The target was a DUF1311 domain-containing protein from Luteibacter anthropi.

Target sequence: MWCKSISAVLLFTTILNSSVALAKQSSADRPAEIGLRLSYQECINASGGVNPAMRDCMSVEFAFQDERLNAVYKKLMGTLVAEEKQLLRNEERSWIRHKDAACSAGDEPGQTDEVTAYDCVVIETARRAQELEHRIGK

Starting minibinder sequence: MPSKIFDPSLSKEEQLELLIKRFERQMAHFEEYADYYSPVPAPIILRMAYEDLLTDAAKILKQ

Here is the predicted structure of the unmutated complex.
């Protein structure tokens, strides 16, 4: 009885570990690759996972990333001819719609939904700033 | 605007169904989160979702 039960437990454990490994195989951008500051990670770590403290961390990082995005957008605009400026304006409007849809907290949001939506906005803003920065300079 | 989950015009069954839908959405988002880098650790997101669910379910049942 115990020998059969032990064998079954080992098989279940192996299956569960394989499932976790498969879920981890998706691609990911590292924070430094998209320009998230180390102070953001440090702030989140210091929060202890407390919701209001985490939102404060996100607010500070969002302010930085939003300013970064606005600055690079203005710089890129300054390098473009009129037709290209219009294309970039259209791209930015489309990106805003994409960000709002992708980072929606959904219907009847709880505190968890609000936190994850805000983090999504921070990350998407940093990614967009990086994308535009890559278009500047040769 | 008050949350529909705690709307007193709804039955407890209806409130729990809305709560379950919220939890299901949070789990779908968590799976996407695991594929996407975030400075917020995934175990913290999962713990918050369970705490929200259990707290709100207990609140509905005690009404």
């Amino acid at each position: 009885m115990w020998c059969k039960s032990i064998s079954a437990v080992l098989l279940f454990t192996t299956i569960l570990n394989s499932s976790v490994a498969l879920a981890k195989q998706s691609s990911a951008d590292r924070p430094a690759e998209i320009g998230l500051r180390l102070s953001y990670q440090e702030c989140i770590n210091a929060s202890g996972g407390v919701n209001p403290a985490m939102r404060d961390c996100m607010s500070v990082e969002f302010a930085f990333q939003d300013e970064r995005l606005n600055a690079v957008y203005k710089k890129l605009m300054g390098t473009l001819v009129a037709e290209e400026k219009q294309l970039l304006r259209n791209e930015e409007r489309s990106w805003i719609r994409h960000k709002d849809a992708a980072c929606s907290a959904g219907d009847e949001p709880g505190q968890t939904d609000e936190v994850t939506a805000y983090d999504c906005v921070v990350i998407e803003t940093a990614r967009r700033a990086q994308e535009l920065e890559h278009r500047i300079g040769k | 605007m008050p949350s529909k989950i705690f709307d007193p015009s709804l039955s407890k069954e209806e409130q729990l169904e809305l709560l379950i839908k919220r939890f299901e959405r949070q789990m779908a988002h968590f799976e996407e989160y695991a594929d996407y880098y975030s400075p917020v650790p995934a175990p913290i997101i999962l713990r918050m979702a369970y705490e929200d669910l259990l707290t709100d379910a207990a609140k509905i049942l005690k009404q």

All structures and binding outcomes described here were computed predictions, not measurements.

## Round 1: Y36F+I45T

In the starting design, the first baseline, binder Y36 on helix 1 packed against target I123 and R127 and hydrogen-bonded to R127. Binder I45 on helix 2 lay against target T116. The predicted effect of Y36F+I45T on binding was strongly unfavorable, and the pair was dropped.

The variant could not be placed reliably on the target. Loss of the tyrosine hydroxyl, reduced nonpolar surface at position 45, or both may have been responsible.

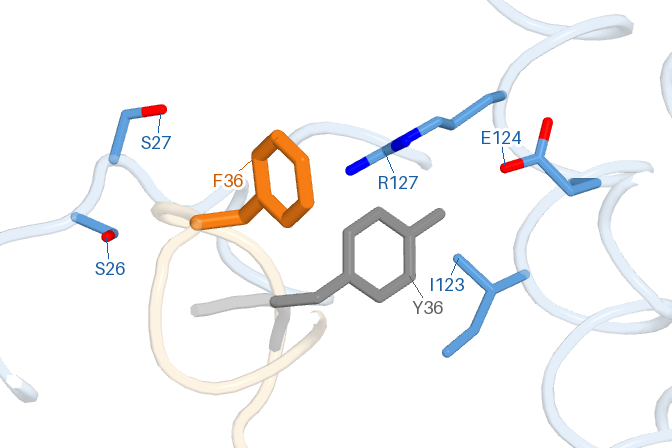
Y36F overlaid on the baseline pose near target I123, E124 and R127, with the old side chain in gray, the new one in orange and target residues in blue. Only one of the repeated predictions is pictured each time, with dashes for its possible hydrogen bonds; the discussion ignores those that don't recur across predictions.

## Round 2: Y36M

Y36M alone replaced the binder tyrosine that contacted target I123 and R127. The variant was predicted to bind about as tightly as the baseline, which was retained.

The binder shifted, and its M36 settled against target R30. The hydrogen bond to target R127 thus appeared dispensable, at least when a flexible, uncharged side chain could find other packing.

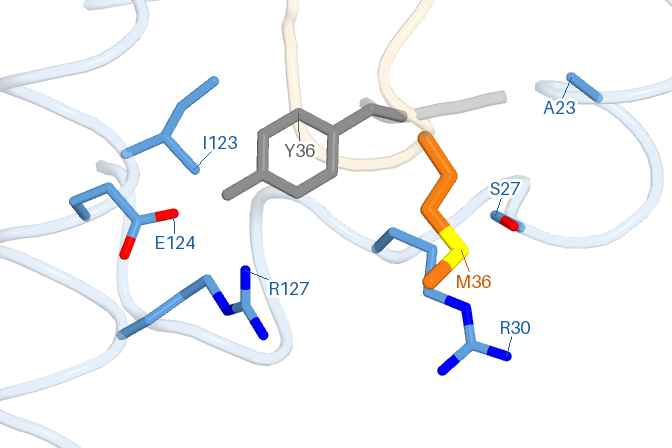
Y36M with target R30, I123 and R127.

## Round 3: R22E+R25K

Two arginines on binder helix 1 were changed together. R22 touched target G110, while R25 formed a salt bridge with target D113 and hydrogen bonds to the backbone of target D107 and E108. When R22E+R25K was introduced, predicted binding was greatly weakened, and the baseline stood.

No dependable pose emerged. Glutamate may have been repelled by this acidic stretch of the target, and lysine cannot bridge as many acceptors as arginine, but the two effects were not separated.

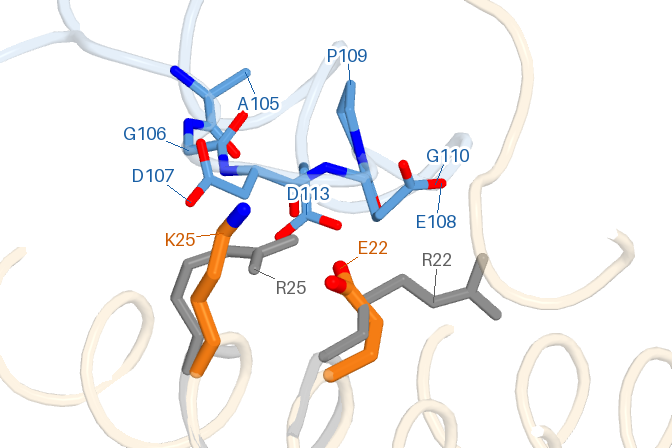
R22E+R25K overlaid on the baseline pose beside target D107, E108, G110 and D113.

## Round 4: K4R+P41Q

Binder K4, in the N-terminal loop, packed against target E108 and shared a backbone hydrogen bond with it. Binder P41 on helix 2 only grazed target I44. K4R+P41Q was a predicted winner for binding and became the baseline.

Binder R4 kept the lysine's contacts, while binder Q41 packed against target I44 and hydrogen-bonded to target D119. The pose shifted, bringing binder H29 onto target C120 and binder Y33 onto target C120 and I123. Binder R22, S38 and P39 lost contacts with target G110, D119 and Y40, respectively. The glutamine's reach and polar tip offered a plausible explanation, although neither change was tested alone.

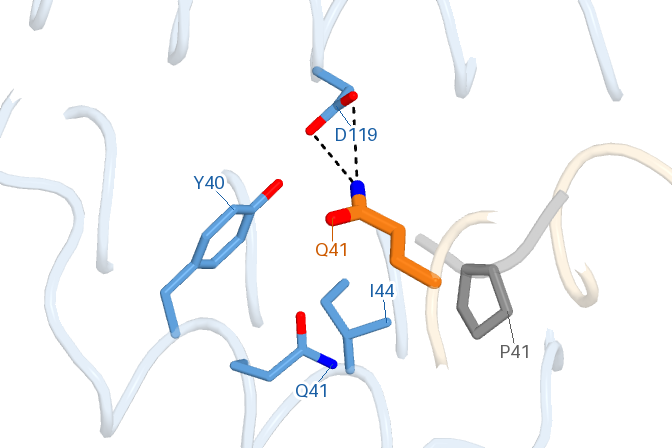
P41Q with target Y40, Q41, I44 and D119.

## Round 5: V40M

Binder V40 on helix 2 rested against target N45. With V40M, the modelled grip on the target neither tightened nor loosened appreciably, and the change was not adopted.

The methionine touched the same residue, and binder I44 gained packing against target M54. Position 40 seemed to have room for a longer nonpolar side chain without benefiting from it.

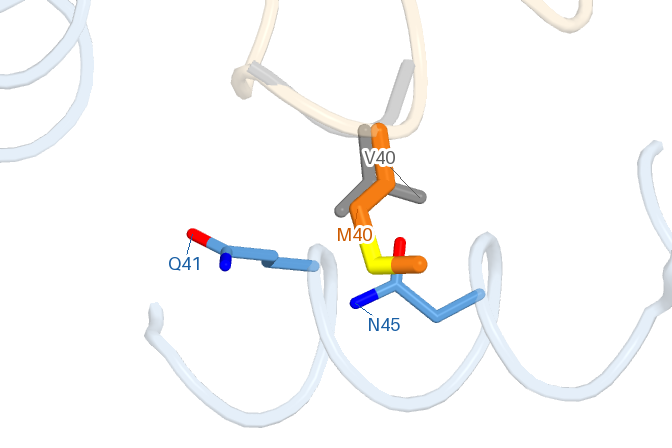
V40M with target Q41 and N45.

## Round 6: R22Y+D52R

Binder R22 now lay against target D113, and binder D52 on helix 2 hydrogen-bonded to target T112. The computed effect of R22Y+D52R was highly unfavorable, so the baseline was kept.

The prediction gave no trustworthy arrangement of the complex. Tyrosine removed a positive charge beside an acidic residue, and arginine replaced a short hydrogen-bond acceptor with a long donor. Either could have disrupted this region.

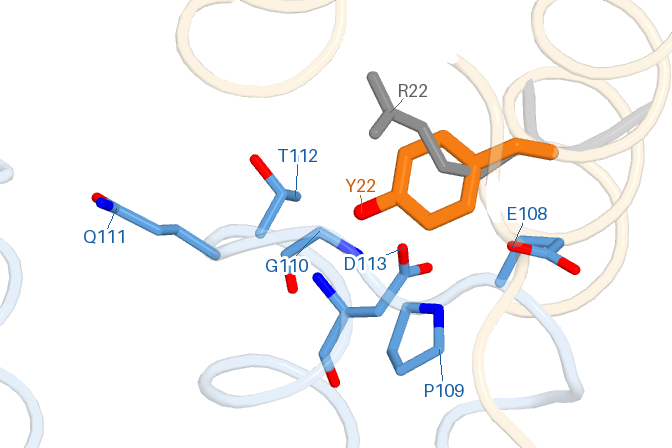
R22Y overlaid on the baseline pose near target G110, T112 and D113.

## Round 7: Y37M+V40D

Binder Y37, in the loop between the helices, packed against target I123, and binder V40 against target N45. The Y37M+V40D variant was predicted to bind far less tightly than the baseline and was discarded.

Binder M37 only brushed target P31 and D119, whereas binder D40 still touched target N45. Elsewhere, binder I44 gained contact with target M54, and binder R25 lost contact with target G106. Lost aromatic packing and the cost of partly burying a carboxylate were both possible causes.

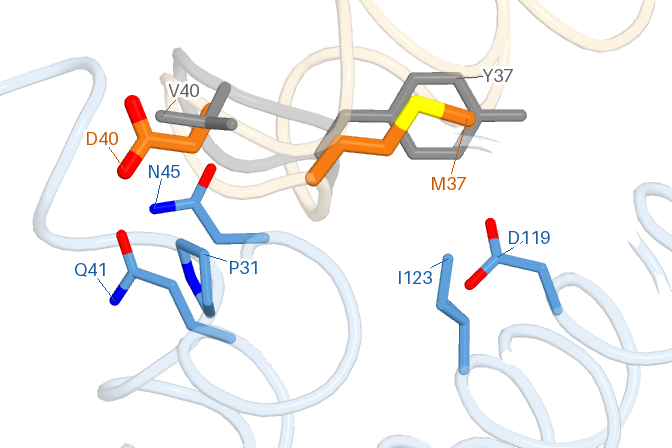
Y37M+V40D with target P31, N45, D119 and I123.

## Round 8: Y36K

In this baseline, binder Y36 packed against target I34, I123 and R127 and hydrogen-bonded to R127. When Y36K was introduced, modelled binding weakened sharply, and the tyrosine was retained.

No reliable pose was found. Because methionine had been tolerated in the starting design, loss of the ring alone seemed an insufficient explanation. More likely, a positive charge was poorly suited to a site lined by isoleucines and arginine.

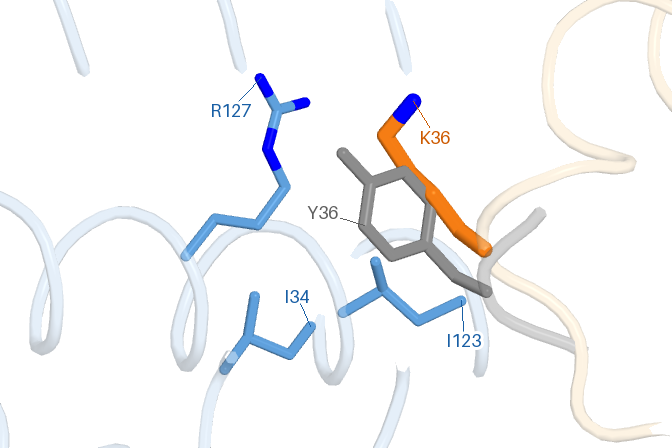
Y36K with target I34, I123 and R127.

## Round 9: Q26E

Binder Q26 on helix 1 packed against target D113 and hydrogen-bonded to it. Q26E was predicted to be a loser for binding by a wide margin and was not kept.

The glutamate contacted target T112 and D113, but the hydrogen bond was gone and two negative charges now sat close together. Replacing a donor with a repelling group of nearly the same shape probably explained the result. New contacts from binder R22 to target G110 and from binder I44 to target M54 did not compensate.

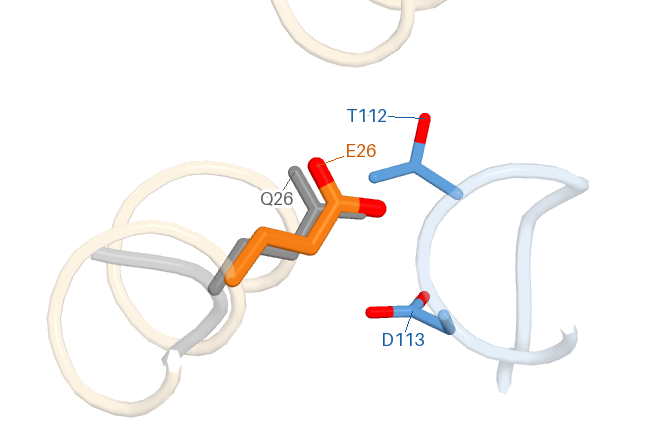
Q26E with target T112 and D113.

## Round 10: R4Q+S38D

Binder R4 packed against target E108 and shared a backbone hydrogen bond with it, while binder S38, in the connecting loop, touched target Q41. With R4Q+S38D, the predicted grip loosened considerably, leaving the baseline in place.

Binder Q4 kept the packing but lost the backbone bond, and binder D38 added a hydrogen bond to target Q41. These small differences did not readily explain so large an effect. Both changes made the binder more negative, which may have mattered against a largely acidic surface.

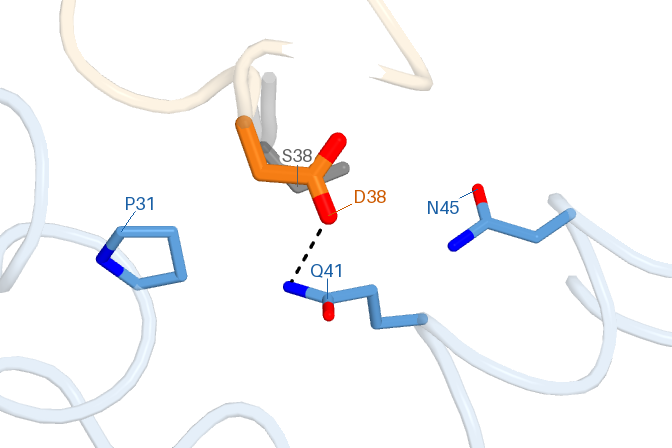
S38D with target P31, Q41 and N45.

## Round 11: D35E

Binder D35, near the end of helix 1, made only glancing contact with target R30 and P31. The predicted effect of D35E was favorable, and the variant became the baseline.

Binder E35 formed a salt bridge with target R30. The charge was unchanged, so the extra methylene presumably brought the carboxylate within reach of the arginine.

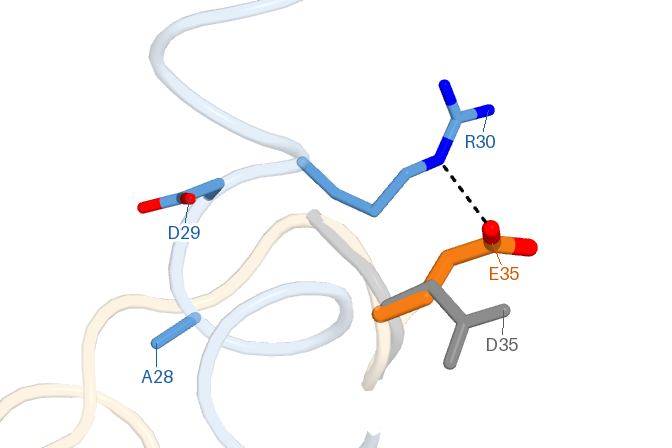
D35E with target A28, D29 and R30.

## Round 12: R22N

R22N replaced the binder arginine lying against target D113. The variant was predicted to bind much less tightly than the baseline and was rejected.

The asparagine scarcely reached target D113. Binder S3 also lost its hydrogen bond to target E108, and binder R25 and I45 lost packing against target G106 and T116, respectively. The arginine's length and charge probably helped seat the binder along the acidic loop.

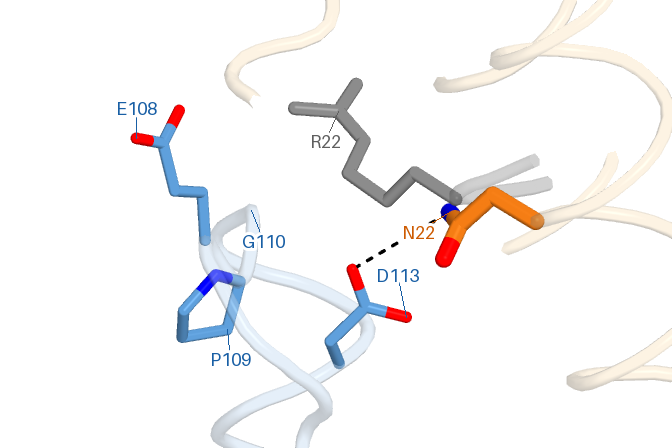
R22N with target E108, G110 and D113.

## Round 13: D52P

Binder D52 hydrogen-bonded to both the backbone and the side chain of target T112. When D52P was introduced, computed binding was severely weakened, and the aspartate was retained.

Proline made little contact with target T112, and the pose shifted. Binder R22 gained a salt bridge to target D113 and a hydrogen bond to the target E108 backbone, and binder Q26 bonded to the target T112 backbone. However, binder S3 and R4 lost their hydrogen bonds to target E108, and binder Q26 no longer packed against target D113. Proline probably both removed a polar anchor and strained helix 2.

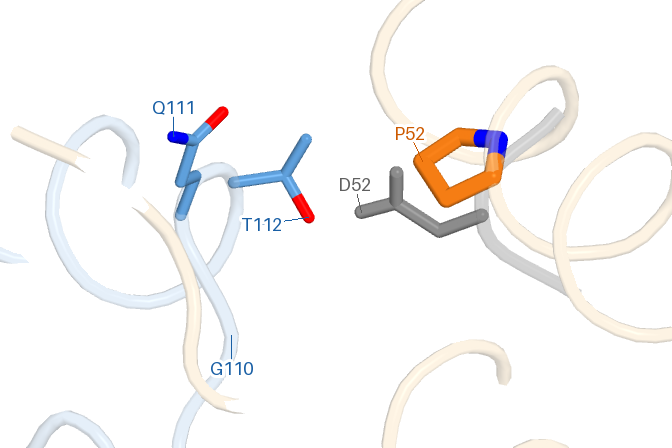
D52P with target G110, Q111 and T112.

## Round 14: Y37M

Y37M was tested alone, replacing the binder ring that packed against target I123. It was a predicted loser for binding, and the baseline stood.

The methionine again only skimmed target P31 and D119, suggesting that the ring's packing mattered. The penalty was smaller than in round 7, which hinted that V40D had added harm there, although the baselines differed.

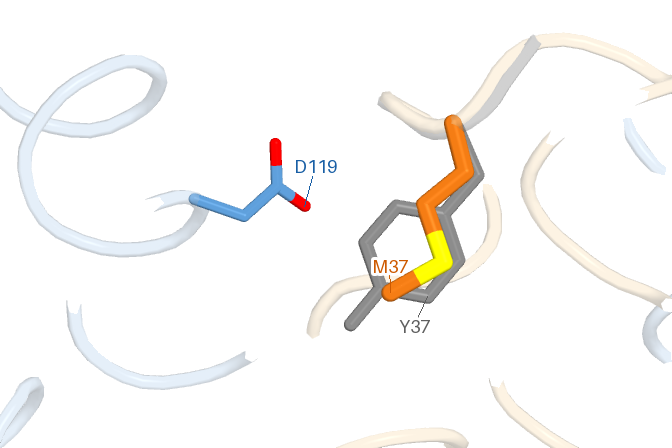
Y37M near target D119, with the old binder overlaid on the new pose.

## Round 15: Q26N+Y33K

Binder Q26 packed against target T112 and D113 and hydrogen-bonded to D113. Binder Y33 on helix 1 covered target C120, I123 and E124 and hydrogen-bonded to E124. With Q26N+Y33K, the modelled grip loosened greatly, and the pair was dropped.

Binder N26 kept the hydrogen bond but packed only against target T112. Binder K33 formed a salt bridge with target E124, yet gave up the ring's packing and approached the like-charged target R127. Binder R25 and I45 also lost contacts. The salt bridge apparently could not offset these losses, which could not be assigned to either change alone.

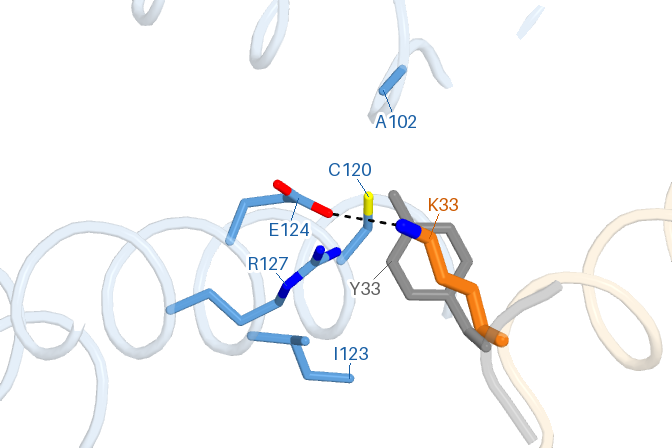
Y33K with target C120, I123, E124 and R127.

## Round 16: R25F

Binder R25 hydrogen-bonded to the backbone of target A105 and D107, packed against target G106 and formed a salt bridge with target D113. R25F was predicted to be very unfavorable and was not adopted.

The phenylalanine made no consistent contact with the target, and binder I45 lost its packing against target T116. A ring with neither charge nor hydrogen-bond donors was evidently a poor match for backbone carbonyls and a carboxylate.

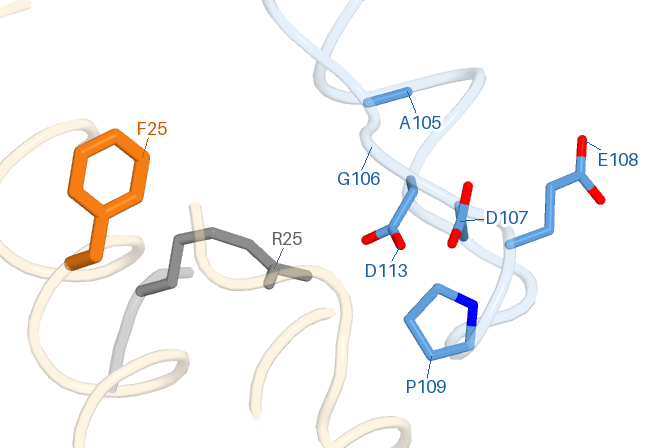
R25F with target A105, G106, D107 and D113.

## Round 17: Y37Q+Q41Y

Binder Y37 packed against target I123, while binder Q41 touched target I44 and hydrogen-bonded to target D119. The Y37Q+Q41Y variant was predicted to bind less tightly than the baseline, which was kept.

Both new side chains hydrogen-bonded to target D119, and binder Y41 packed against target I44 and D119. However, position 37 no longer touched target I123, and binder R25 lost its contacts with target A105, G106 and D113. The local gains may have come at the expense of the fit elsewhere.

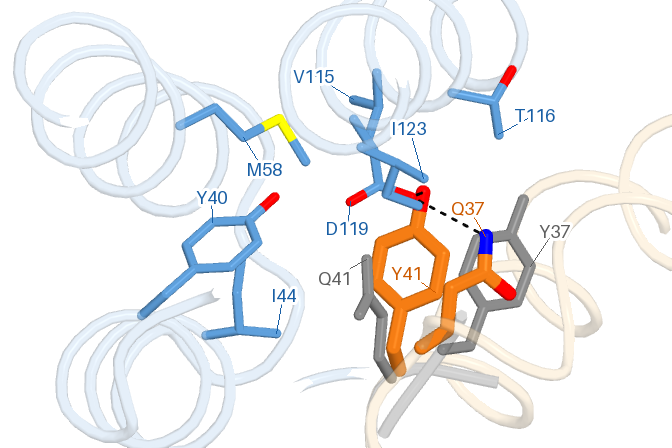
Y37Q+Q41Y with target I44, D119 and I123.

## Round 18: R22H+R25Q

Binder R22 lay against target D113, and binder R25 linked that residue to the target loop from A105 to D107. When R22H+R25Q was introduced, predicted binding was weakened, and the baseline was retained.

Binder H22 hydrogen-bonded to target D113, but binder Q25 found no stable partner. Binder S3 and R4 lost contacts with target E108, and binder Q26 lost packing against target D113. Removing both positive charges probably loosened this region. The histidine's bond may explain why the penalty was smaller than for R22N or R25F alone.

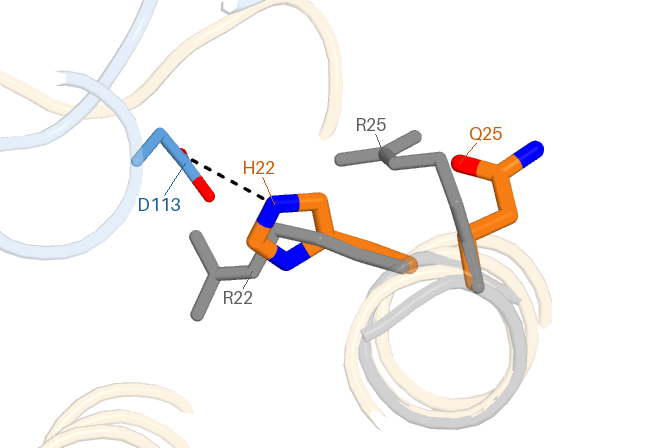
R22H+R25Q near target D113, with the old binder overlaid on the new pose.

## Best design and the target's preferences

The best design carried K4R+D35E+P41Q. It had a confidently modelled interface and was predicted to bind far better than the starting design.

Final sequence: MPSRIFDPSLSKEEQLELLIKRFERQMAHFEEYAEYYSPVQAPIILRMAYEDLLTDAAKILKQ

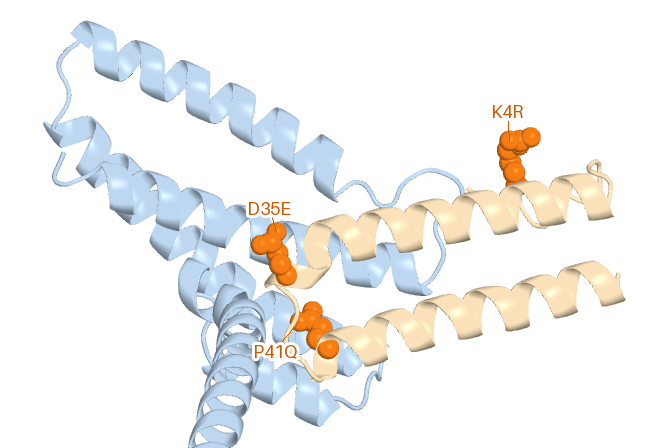
The whole final complex, with the target in pale blue, the binder in pale orange and the side chains that differ from the start as orange spheres.

Along the target's acidic stretch from D107 to D113, the predictions favored positive charge and hydrogen-bond donors: arginine at binder positions 22 and 25 and glutamine at 26. The binder's N-terminal loop, including R4, held target E108, and binder D52 supplied a short acceptor for target T112.

Around target C120 and I123, the predictions favored tyrosines at binder positions 33 and 37, although 33 was never changed alone. Position 36 accepted tyrosine or, in the starting design, methionine. At position 35, glutamate suited target R30 better than aspartate. On binder helix 2, glutamine at 41, introduced together with K4R, reached target I44 and D119, and position 40 tolerated valine or methionine. Binder I45 and M48 provided nonpolar packing, though their individual contributions were not tested.

The predictions argued against a negative charge beside target D113, lysine near target R127, a short neutral residue at binder position 22, a nonpolar ring at 25 and proline at 52. They generally favored preserving existing packing and the R25 network over gaining a single hydrogen bond or salt bridge at their expense.